The target is an ABM domain-containing protein from Mycobacteriaceae: MPVVVVATFAVKPESVEAVRDICAKSAAQVHQEPGCQLYAVHETDGAFVFIEQWADADALRAHSTAPAVAELFGNLTEHLDGAPDIKMLQPLPAGDPAKGQLRAQ

The starting binder is a nanobody, numbered sequentially along its chain: QLQLVESGGGLVQAGGSMRLSCAASGSDDDWVSGWHRQAPGKQRELVAAILGESVVSDDSVKGRFTISRDNTKNTVYLQMNSLKVEDTAVYYCARIVSFYGGQIYWGQGTQVTVSS

Co-folded model of the target and the binder:
């Protein structure tokens, strides 16, 4: 069963450029991980939002201990303006599969 | 309530070795631990991080510095070998306690000075 993750990181104003680069590098690495179906970085008002879909809980668990996570969070520590907000979501598929899910099966 | 205390810093000659320790108390919560450093006039930067068995380090210290963790002592180490003058900095440990959005804790810092 797919798992969706929405992670929000508020960053210090002076860090936006640095964090943008850190996030881009992280995405390139994470896209190579087994079971990564979506890993898309967004930014708004001094925050970065990761919208992710993983094939199942095992894929997410493997990701949570992967080198890319250690590198991402290790590098982000200097730049964060508060605690990260991470939500783990179950998809609720409805209507048109192309519109009612982030990534259709 | 988690408290991080660094120790092991000091003065060392170039080419020498030193081990830094970061002892945690008040909680066993641990997910990502790291060592950071701030050289005079520079921004603080990541040196190395550890998450489970995964280790990453900055290119400038690869092959010379090793991060490790002793869970029985709730302590993270940085072994620094082949020290160079440019490694002179205040070294800070940090810990992020949960994948699901935990708090970030910082130690007070320990000075490492490498003389030529």
């Amino acid at each position: 069963m797919p798992v969706v993750v929405v992670a929000t990181f508020a960053v210090k104003p002076e860090s936006v450029e640095a964090v943008r680069d850190i996030c881009a590098k992280s995405a390139a690495q994470v896209h190579q991980e087994p079971g990564c179906q979506l890993y898309a970085v967004h930014e708004t008002d001094g925050a970065f939002v990761f919208i992710e879909q993983w094939a199942d809980a095992d894929a997410l668990r493997a990701h949570s201990t992967a080198p890319a996570v250690a590198e991402l969070f290790g590098n982000l520590t200097e730049h964060l303006d508060g605690a990260p907000d991470i939500k783990m979501l179950q998809p609720l598929p409805a209507g048109d599969p192309a519109k009612g899910q982030l990534r259709a099966q | 309530q988690l408290q991080l205390v660094e120790s092991g810093g000091g003065l060392v000659q170039a080419g020498g070795s030193m081990r830094l320790s970061c002892a945690a108390s008040g909680s066993d919560d641990d997910w990502v631990s790291g060592w950071h450093r701030q050289a005079p006039g520079k921004q603080r930067e990541l040196v190395a991080a550890i998450l489970g068995e995964s280790v990453v380090s900055d290119d400038s210290v690869k092959g010379r510095f090793t991060i490790s963790r002793d869970n029985t002592k709730n302590t993270v180490y940085l072994q620094m070998n082949s020290l160079k003058v440019e490694d002179t900095a205040v070294y800070y440990c940090a810990r992020i306690v949960s994948f699901y959005g935990g708090q970030i804790y910082w130690g007070q810092g320990t000075q490492v000075t490498v003389s030529s």

All structures and binding changes here are computational predictions, not measurements.

Is F99Y, at a binder CDR3 residue that rests against the target's Leu60 and Ser64, a predicted gain, a loss or neutral for binding? Neutral. Tyr99 keeps the target's Ser64 and trades Leu60 for Ile86, apparently an even exchange. The starting design remains the template, the best design so far, on which each variant is built.

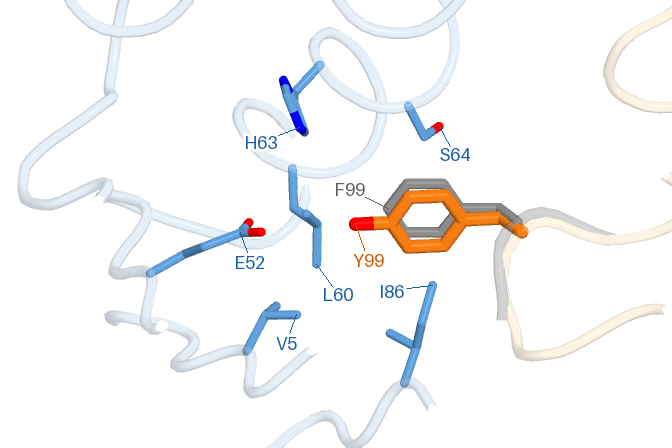
F99Y, with the old side chain gray, the new one orange and target residues, including Leu60, Ser64 and Ile86, blue. Each close-up shows one of several predicted models, with close polar atoms joined by dashes; the text follows the consensus of the predictions, so the two can differ.

The binder's Gly101 grazes the target's Pro84 and Ile86. Does G101R cost any predicted binding? No, binding holds, and the template stays. Arg101 finds no lasting contact with the target, which may explain why so large a side chain matters so little.

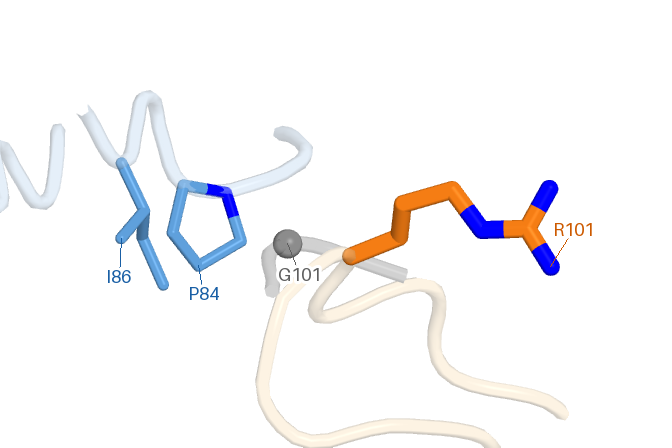
G101R beside target residues Pro84 and Ile86.

In CDR2, Ser54 hydrogen-bonds to the backbone of the target's Thr65 and touches Pro67, while Ile104 in CDR3 meets the target's Leu80. Is there any predicted benefit from S54M+I104V? None; it is a large liability. The variant cannot be placed reliably on the target. Methionine lacks serine's hydroxyl and valine has less reach than isoleucine, so either could be responsible.

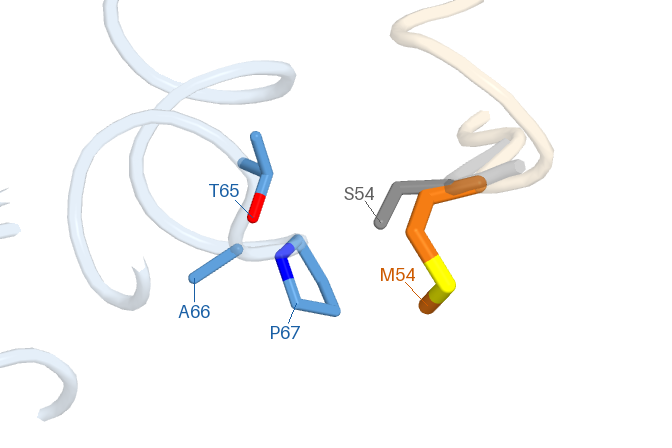
S54M with target residues Thr65, Ala66 and Pro67.

The binder's Ala49 lightly touches the target's Ala70 and Gly74, as its Gly101 does Pro84 and Ile86. Does A49F+G101A show enhanced predicted affinity over the template? No, it is greatly diminished, and the binding arrangement is uncertain. A phenyl ring may not fit so close to the target helix, although the pair does not separate its effect from the alanine's.

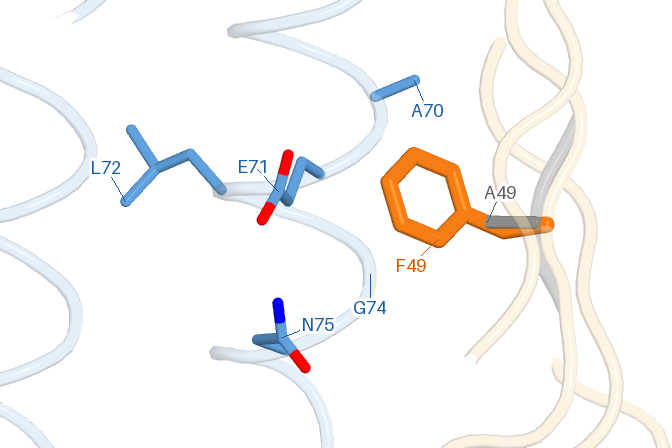
A49F laid onto the template's pose, with target residues Ala70, Glu71, Gly74 and Asn75.

Val32 in CDR1 just reaches the target's Phe73 and Gly74, and the binder's Phe99 lies against Leu60 and Ser64 opposite. Does V32E+F99Y leave modelled binding better or worse? Worse, with no dependable structure for the complex. Since F99Y alone is neutral, the likely cause is Glu32, which would bring a charge against a nonpolar patch.

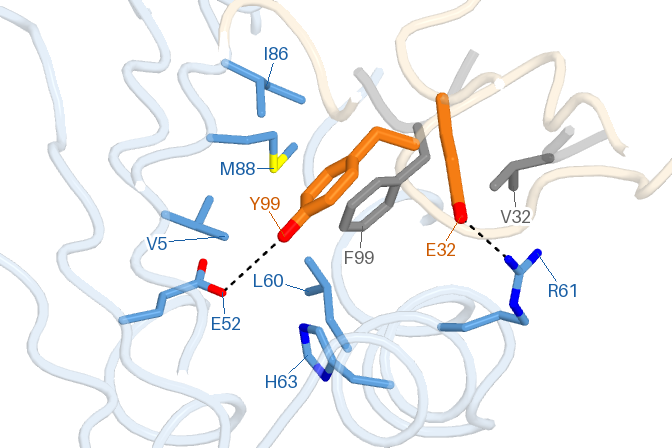
V32E+F99Y, with target residues including Leu60, His63, Ile86 and Met88.

The binder's Ser57 has no regular partner on the target, whereas its Phe99 has Leu60 and Ser64. Does S57Y+F99Y retain, exceed or fall short of the template's predicted binding? It retains it, and is not carried forward. Tyr57 also finds no partner, while Tyr99 adds the target's Ile86 to the old contacts without evident benefit.

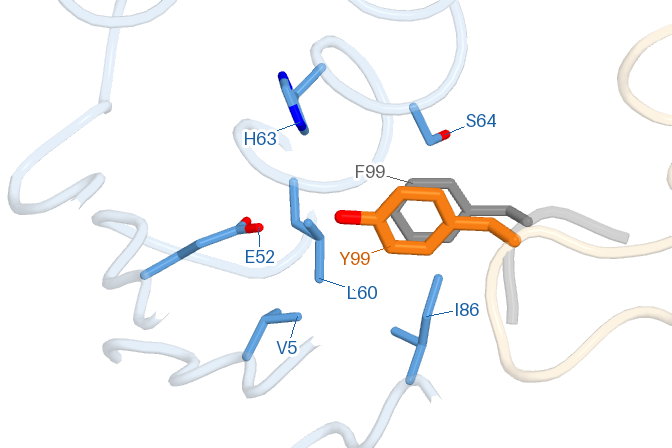
F99Y among target residues Leu60, His63, Ser64 and Ile86.

Leu51 in CDR2 nestles among the target's Thr65, Val69 and Ala70, and Phe99 in CDR3 covers the target's Leu60 and Ser64. Is L51F+F99V a computed gain, a loss or neutral? A large loss, leaving no trustworthy contacts to inspect. Phenylalanine may crowd the leucine's site, valine may fall short of the surface the old ring covers, or both.

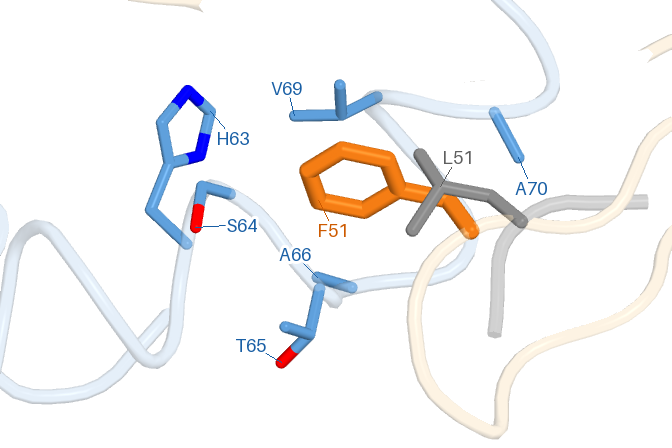
L51F with target residues Thr65, Val69 and Ala70.

Does I104W, replacing the binder isoleucine that leans on the target's Leu80, cost any predicted binding? Yes, a great deal. No convincing bound arrangement emerges, but a plausible reading is that the broad, rigid indole is too large for a space that suits isoleucine.

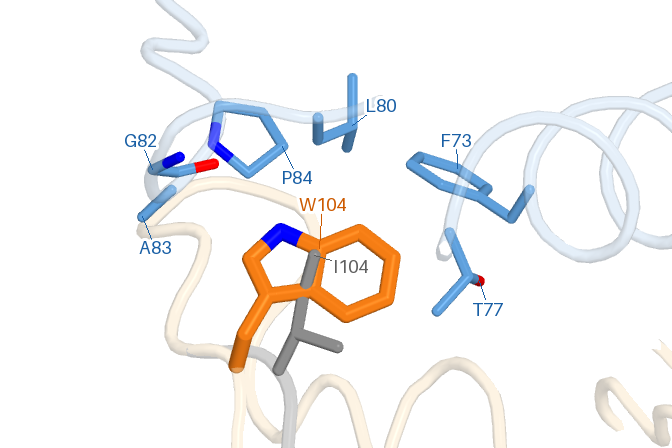
I104W with target residues Phe73, Thr77, Leu80 and Pro84.

Is any benefit expected from L51I, at the binder leucine that contacts the target's Thr65, Val69 and Ala70? None; it is a severe predicted liability, and the binder's placement becomes doubtful. Isoleucine matches leucine in size and hydrophobicity but branches nearer the backbone, which suggests that this site depends on shape.

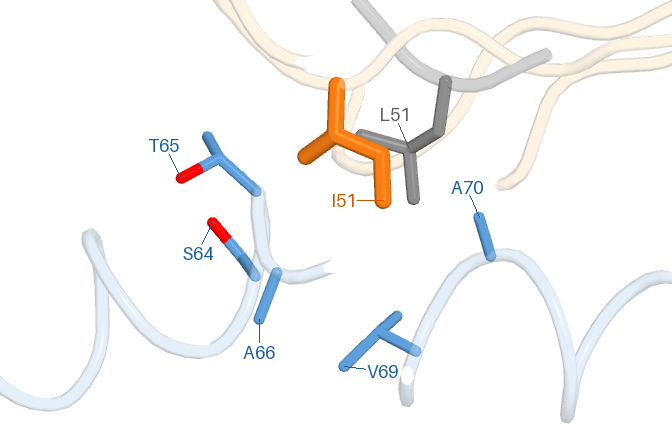
L51I beside target residues Thr65, Val69 and Ala70.

In CDR3, Ile96 sits against the target's Phe73, and Gly102 brushes the target's Ala83 and Pro84. Does I96N+G102F enhance computed affinity? No, it diminishes it, and the new contacts are unresolved. Asparagine would put a polar amide against an aromatic ring, and phenylalanine would add bulk to the loop; neither can be blamed alone.

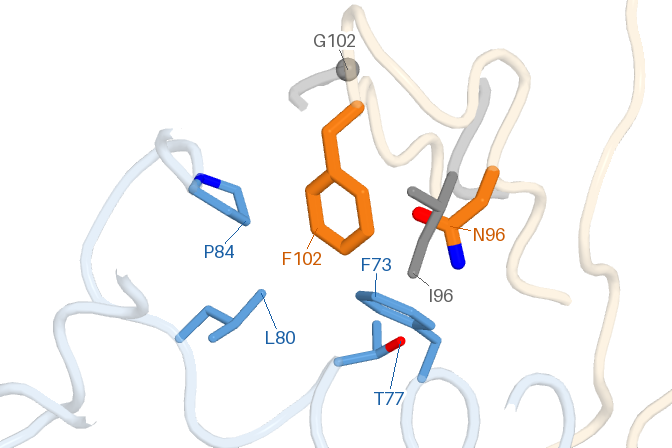
I96N+G102F with target residues Phe73, Thr77, Leu80 and Pro84.

The binder's Gly101 skims the target's Pro84 and Ile86, and its Ile104 contacts the target's Leu80. Is G101A+I104L predicted to bind better or worse than the template? Worse, with no reliable placement. Position 104 may need isoleucine's particular shape, but G101A is never tested alone and could contribute.

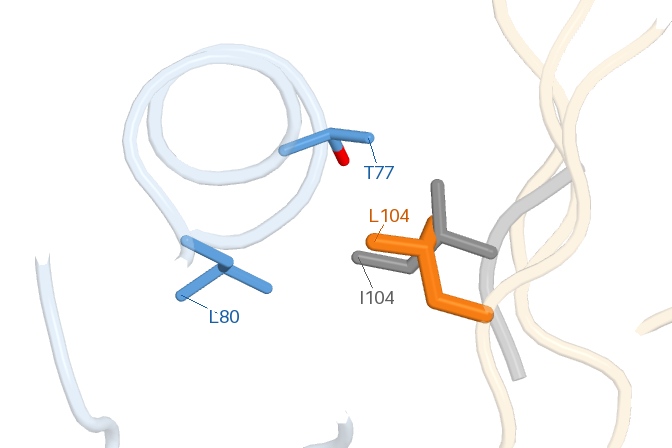
I104L beside target residues Thr77 and Leu80.

L51Q puts an amide where the binder's leucine meets the target's Thr65, Val69 and Ala70. Does it retain, exceed or fall short of the template's modelled binding? It falls short, though by less than L51I. Its contacts are uncertain, but flexible glutamine may fit the space more easily than isoleucine while lacking leucine's nonpolar tip.

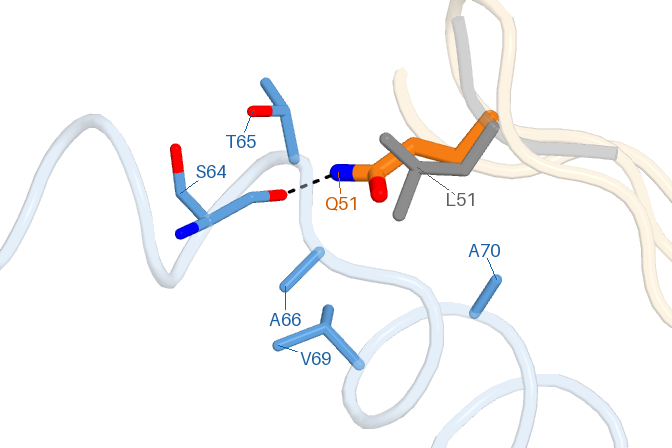
L51Q with target residues Thr65, Val69 and Ala70.

Is V32Y, at the binder valine in faint contact with the target's Phe73 and Gly74, a predicted gain, a loss or neutral? A gain, and this variant becomes the template. Tyr32 now lies firmly against both residues. Glycine leaves an open spot on the target helix beside the phenylalanine, which probably suits a ring better than a short valine or a charged glutamate. Elsewhere, the target's Thr77 exchanges the binder's His36 and Trp106 for Ile104, and the binder's Leu46 loses the target's Asn75.

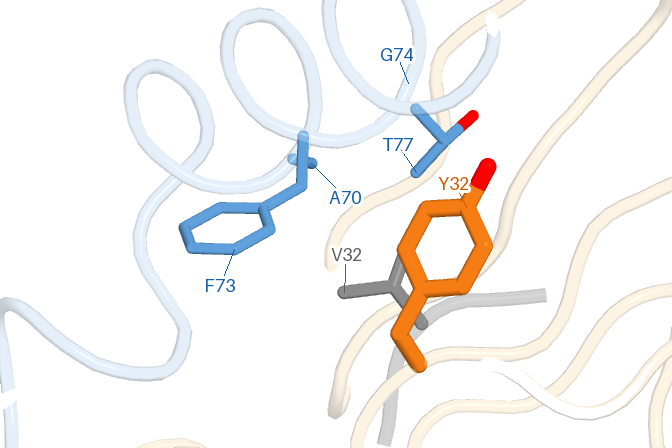
V32Y with target residues Ala70, Phe73, Gly74 and Thr77.

In this template, Ser54 hydrogen-bonds to the target's Thr65 backbone, and Gly102 only brushes the target's Ala83 and Pro84. Is there any benefit from S54N+G102P? Yes, a large predicted benefit, and both substitutions join the template. Asn54 keeps the hydrogen bond and also presses against the target's Pro67 and Ala70. Pro102 meets the target's Phe73, Pro84 and Ile86, and its ring may stiffen CDR3 as well. This variant alone cannot divide the credit.

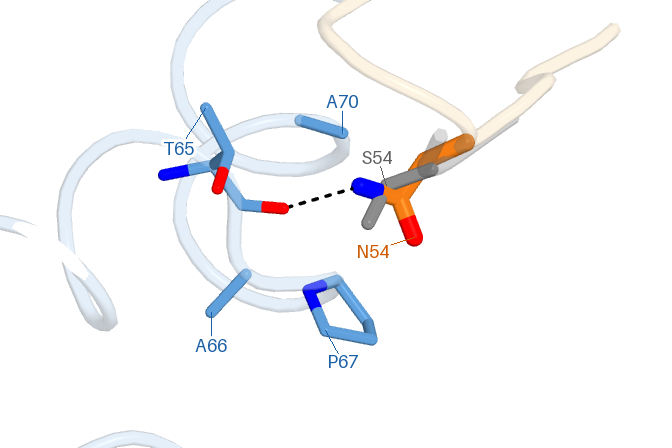
S54N with target residues Thr65, Ala66, Pro67 and Ala70.

N54S reverts the binder asparagine that bonds to the target's Thr65 and touches Pro67 and Ala70. Does it leave predicted binding better or worse? Worse, so Asn54 stays. Serine preserves the hydrogen bond but loses the other contacts, suggesting that asparagine's advantage lies in the extra surface it covers.

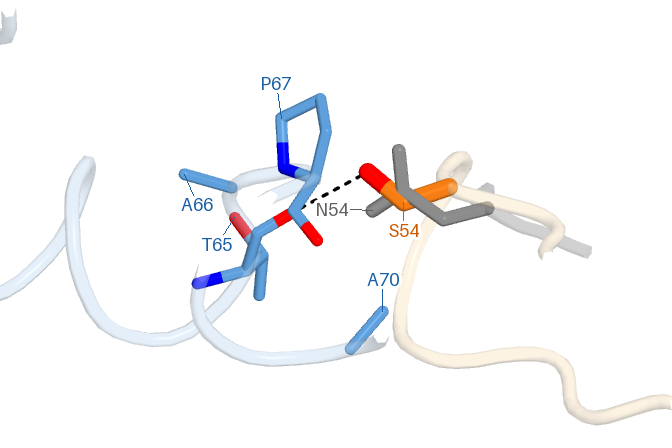
N54S with target residues Thr65, Ala66, Pro67 and Ala70.

The binder's Asp29 makes no persistent contact with the target, and its Gly52 grazes the target's Thr65. Does D29S+G52D retain, exceed or fall short of the template's computed binding? It retains it, and the template is unchanged. Ser29 remains unengaged, while Asp52 settles against Thr65 with no net benefit for the pair.

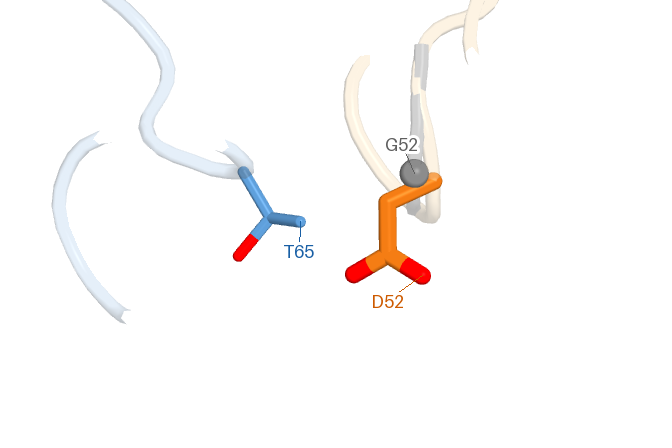
G52D beside target residue Thr65.

The template's Gly52 still just reaches the target's Thr65, and its Gly101 now lacks a consistent partner. Is G52D+G101N a predicted gain, a loss or neutral? A gain, and both are carried forward. Asp52 again rests on Thr65, and Asn101 makes no stable target contact. The contacts do not explain why this pair outperforms D29S+G52D, and neither substitution is tested alone.

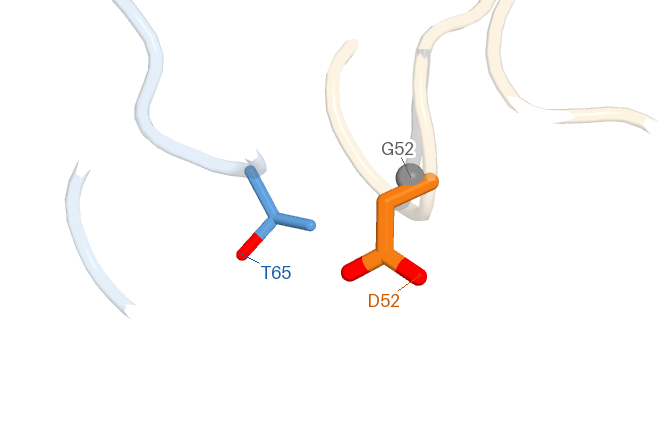
G52D with target residue Thr65.

The binder's Tyr32 covers the target's Phe73 and Gly74, and its Ile104 now rests on the target's Thr77. Does Y32E+I104Q show enhanced predicted affinity over the template? No, it is sharply diminished, and no credible complex emerges. Both substitutions replace largely nonpolar surface with polar groups. The result agrees with the earlier loss involving Glu32, though either change could contribute.

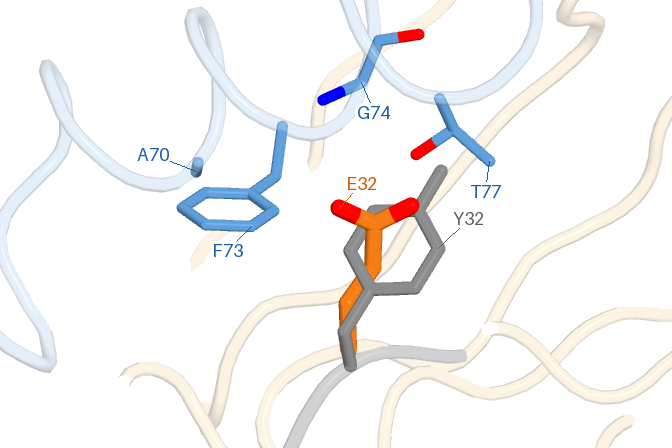
Y32E laid onto the template's pose, with target residues Ala70, Phe73, Gly74 and Thr77.

The best design overall is V32Y+G52D+S54N+G101N+G102P, which has a confidently modelled interface and is predicted to bind far better than the start: QLQLVESGGGLVQAGGSMRLSCAASGSDDDWYSGWHRQAPGKQRELVAAILDENVVSDDSVKGRFTISRDNTKNTVYLQMNSLKVEDTAVYYCARIVSFYNPQIYWGQGTQVTVSS

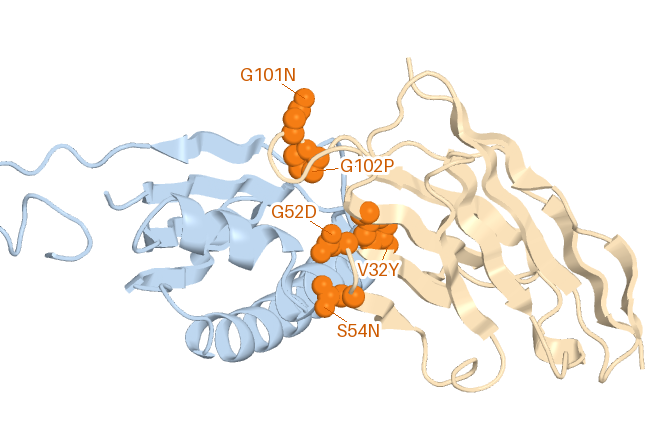
The final complex, with the target pale blue, the binder pale orange and the side chains that differ from the start as orange spheres.

The predictions favor a binder that covers the target's helical surface from Leu60 to Glu78 with closely fitted, mostly nonpolar side chains. The target's Phe73 is surrounded by the binder's Trp31, Ile96 and an aromatic Tyr32. In CDR2, the preference is for leucine at 51 and for asparagine at 54, which combines packing with a hydrogen bond to the target's backbone. In CDR3, position 99 accepts phenylalanine or tyrosine, Tyr100 meets the target's Met88, and isoleucine remains the choice at 104. Pro102, against the target's Pro84 and Ile86, is supported as part of a pair, as are the binder's Asp52 and Asn101.

Some polar anchors persist from the start, though no substitution tests them: the binder's Trp31 bonds to the target's Ser64 backbone, and framework His36 and Arg44 hold the target's Glu78 by a hydrogen bond and a salt bridge. The predictions argue against reshaping the binder's Leu51, placing glutamate at 32 or putting tryptophan at 104. On the weaker evidence of paired substitutions, they also discourage phenylalanine at 49 or 102, methionine at 54, valine at 99 and polar residues at 96 or 104.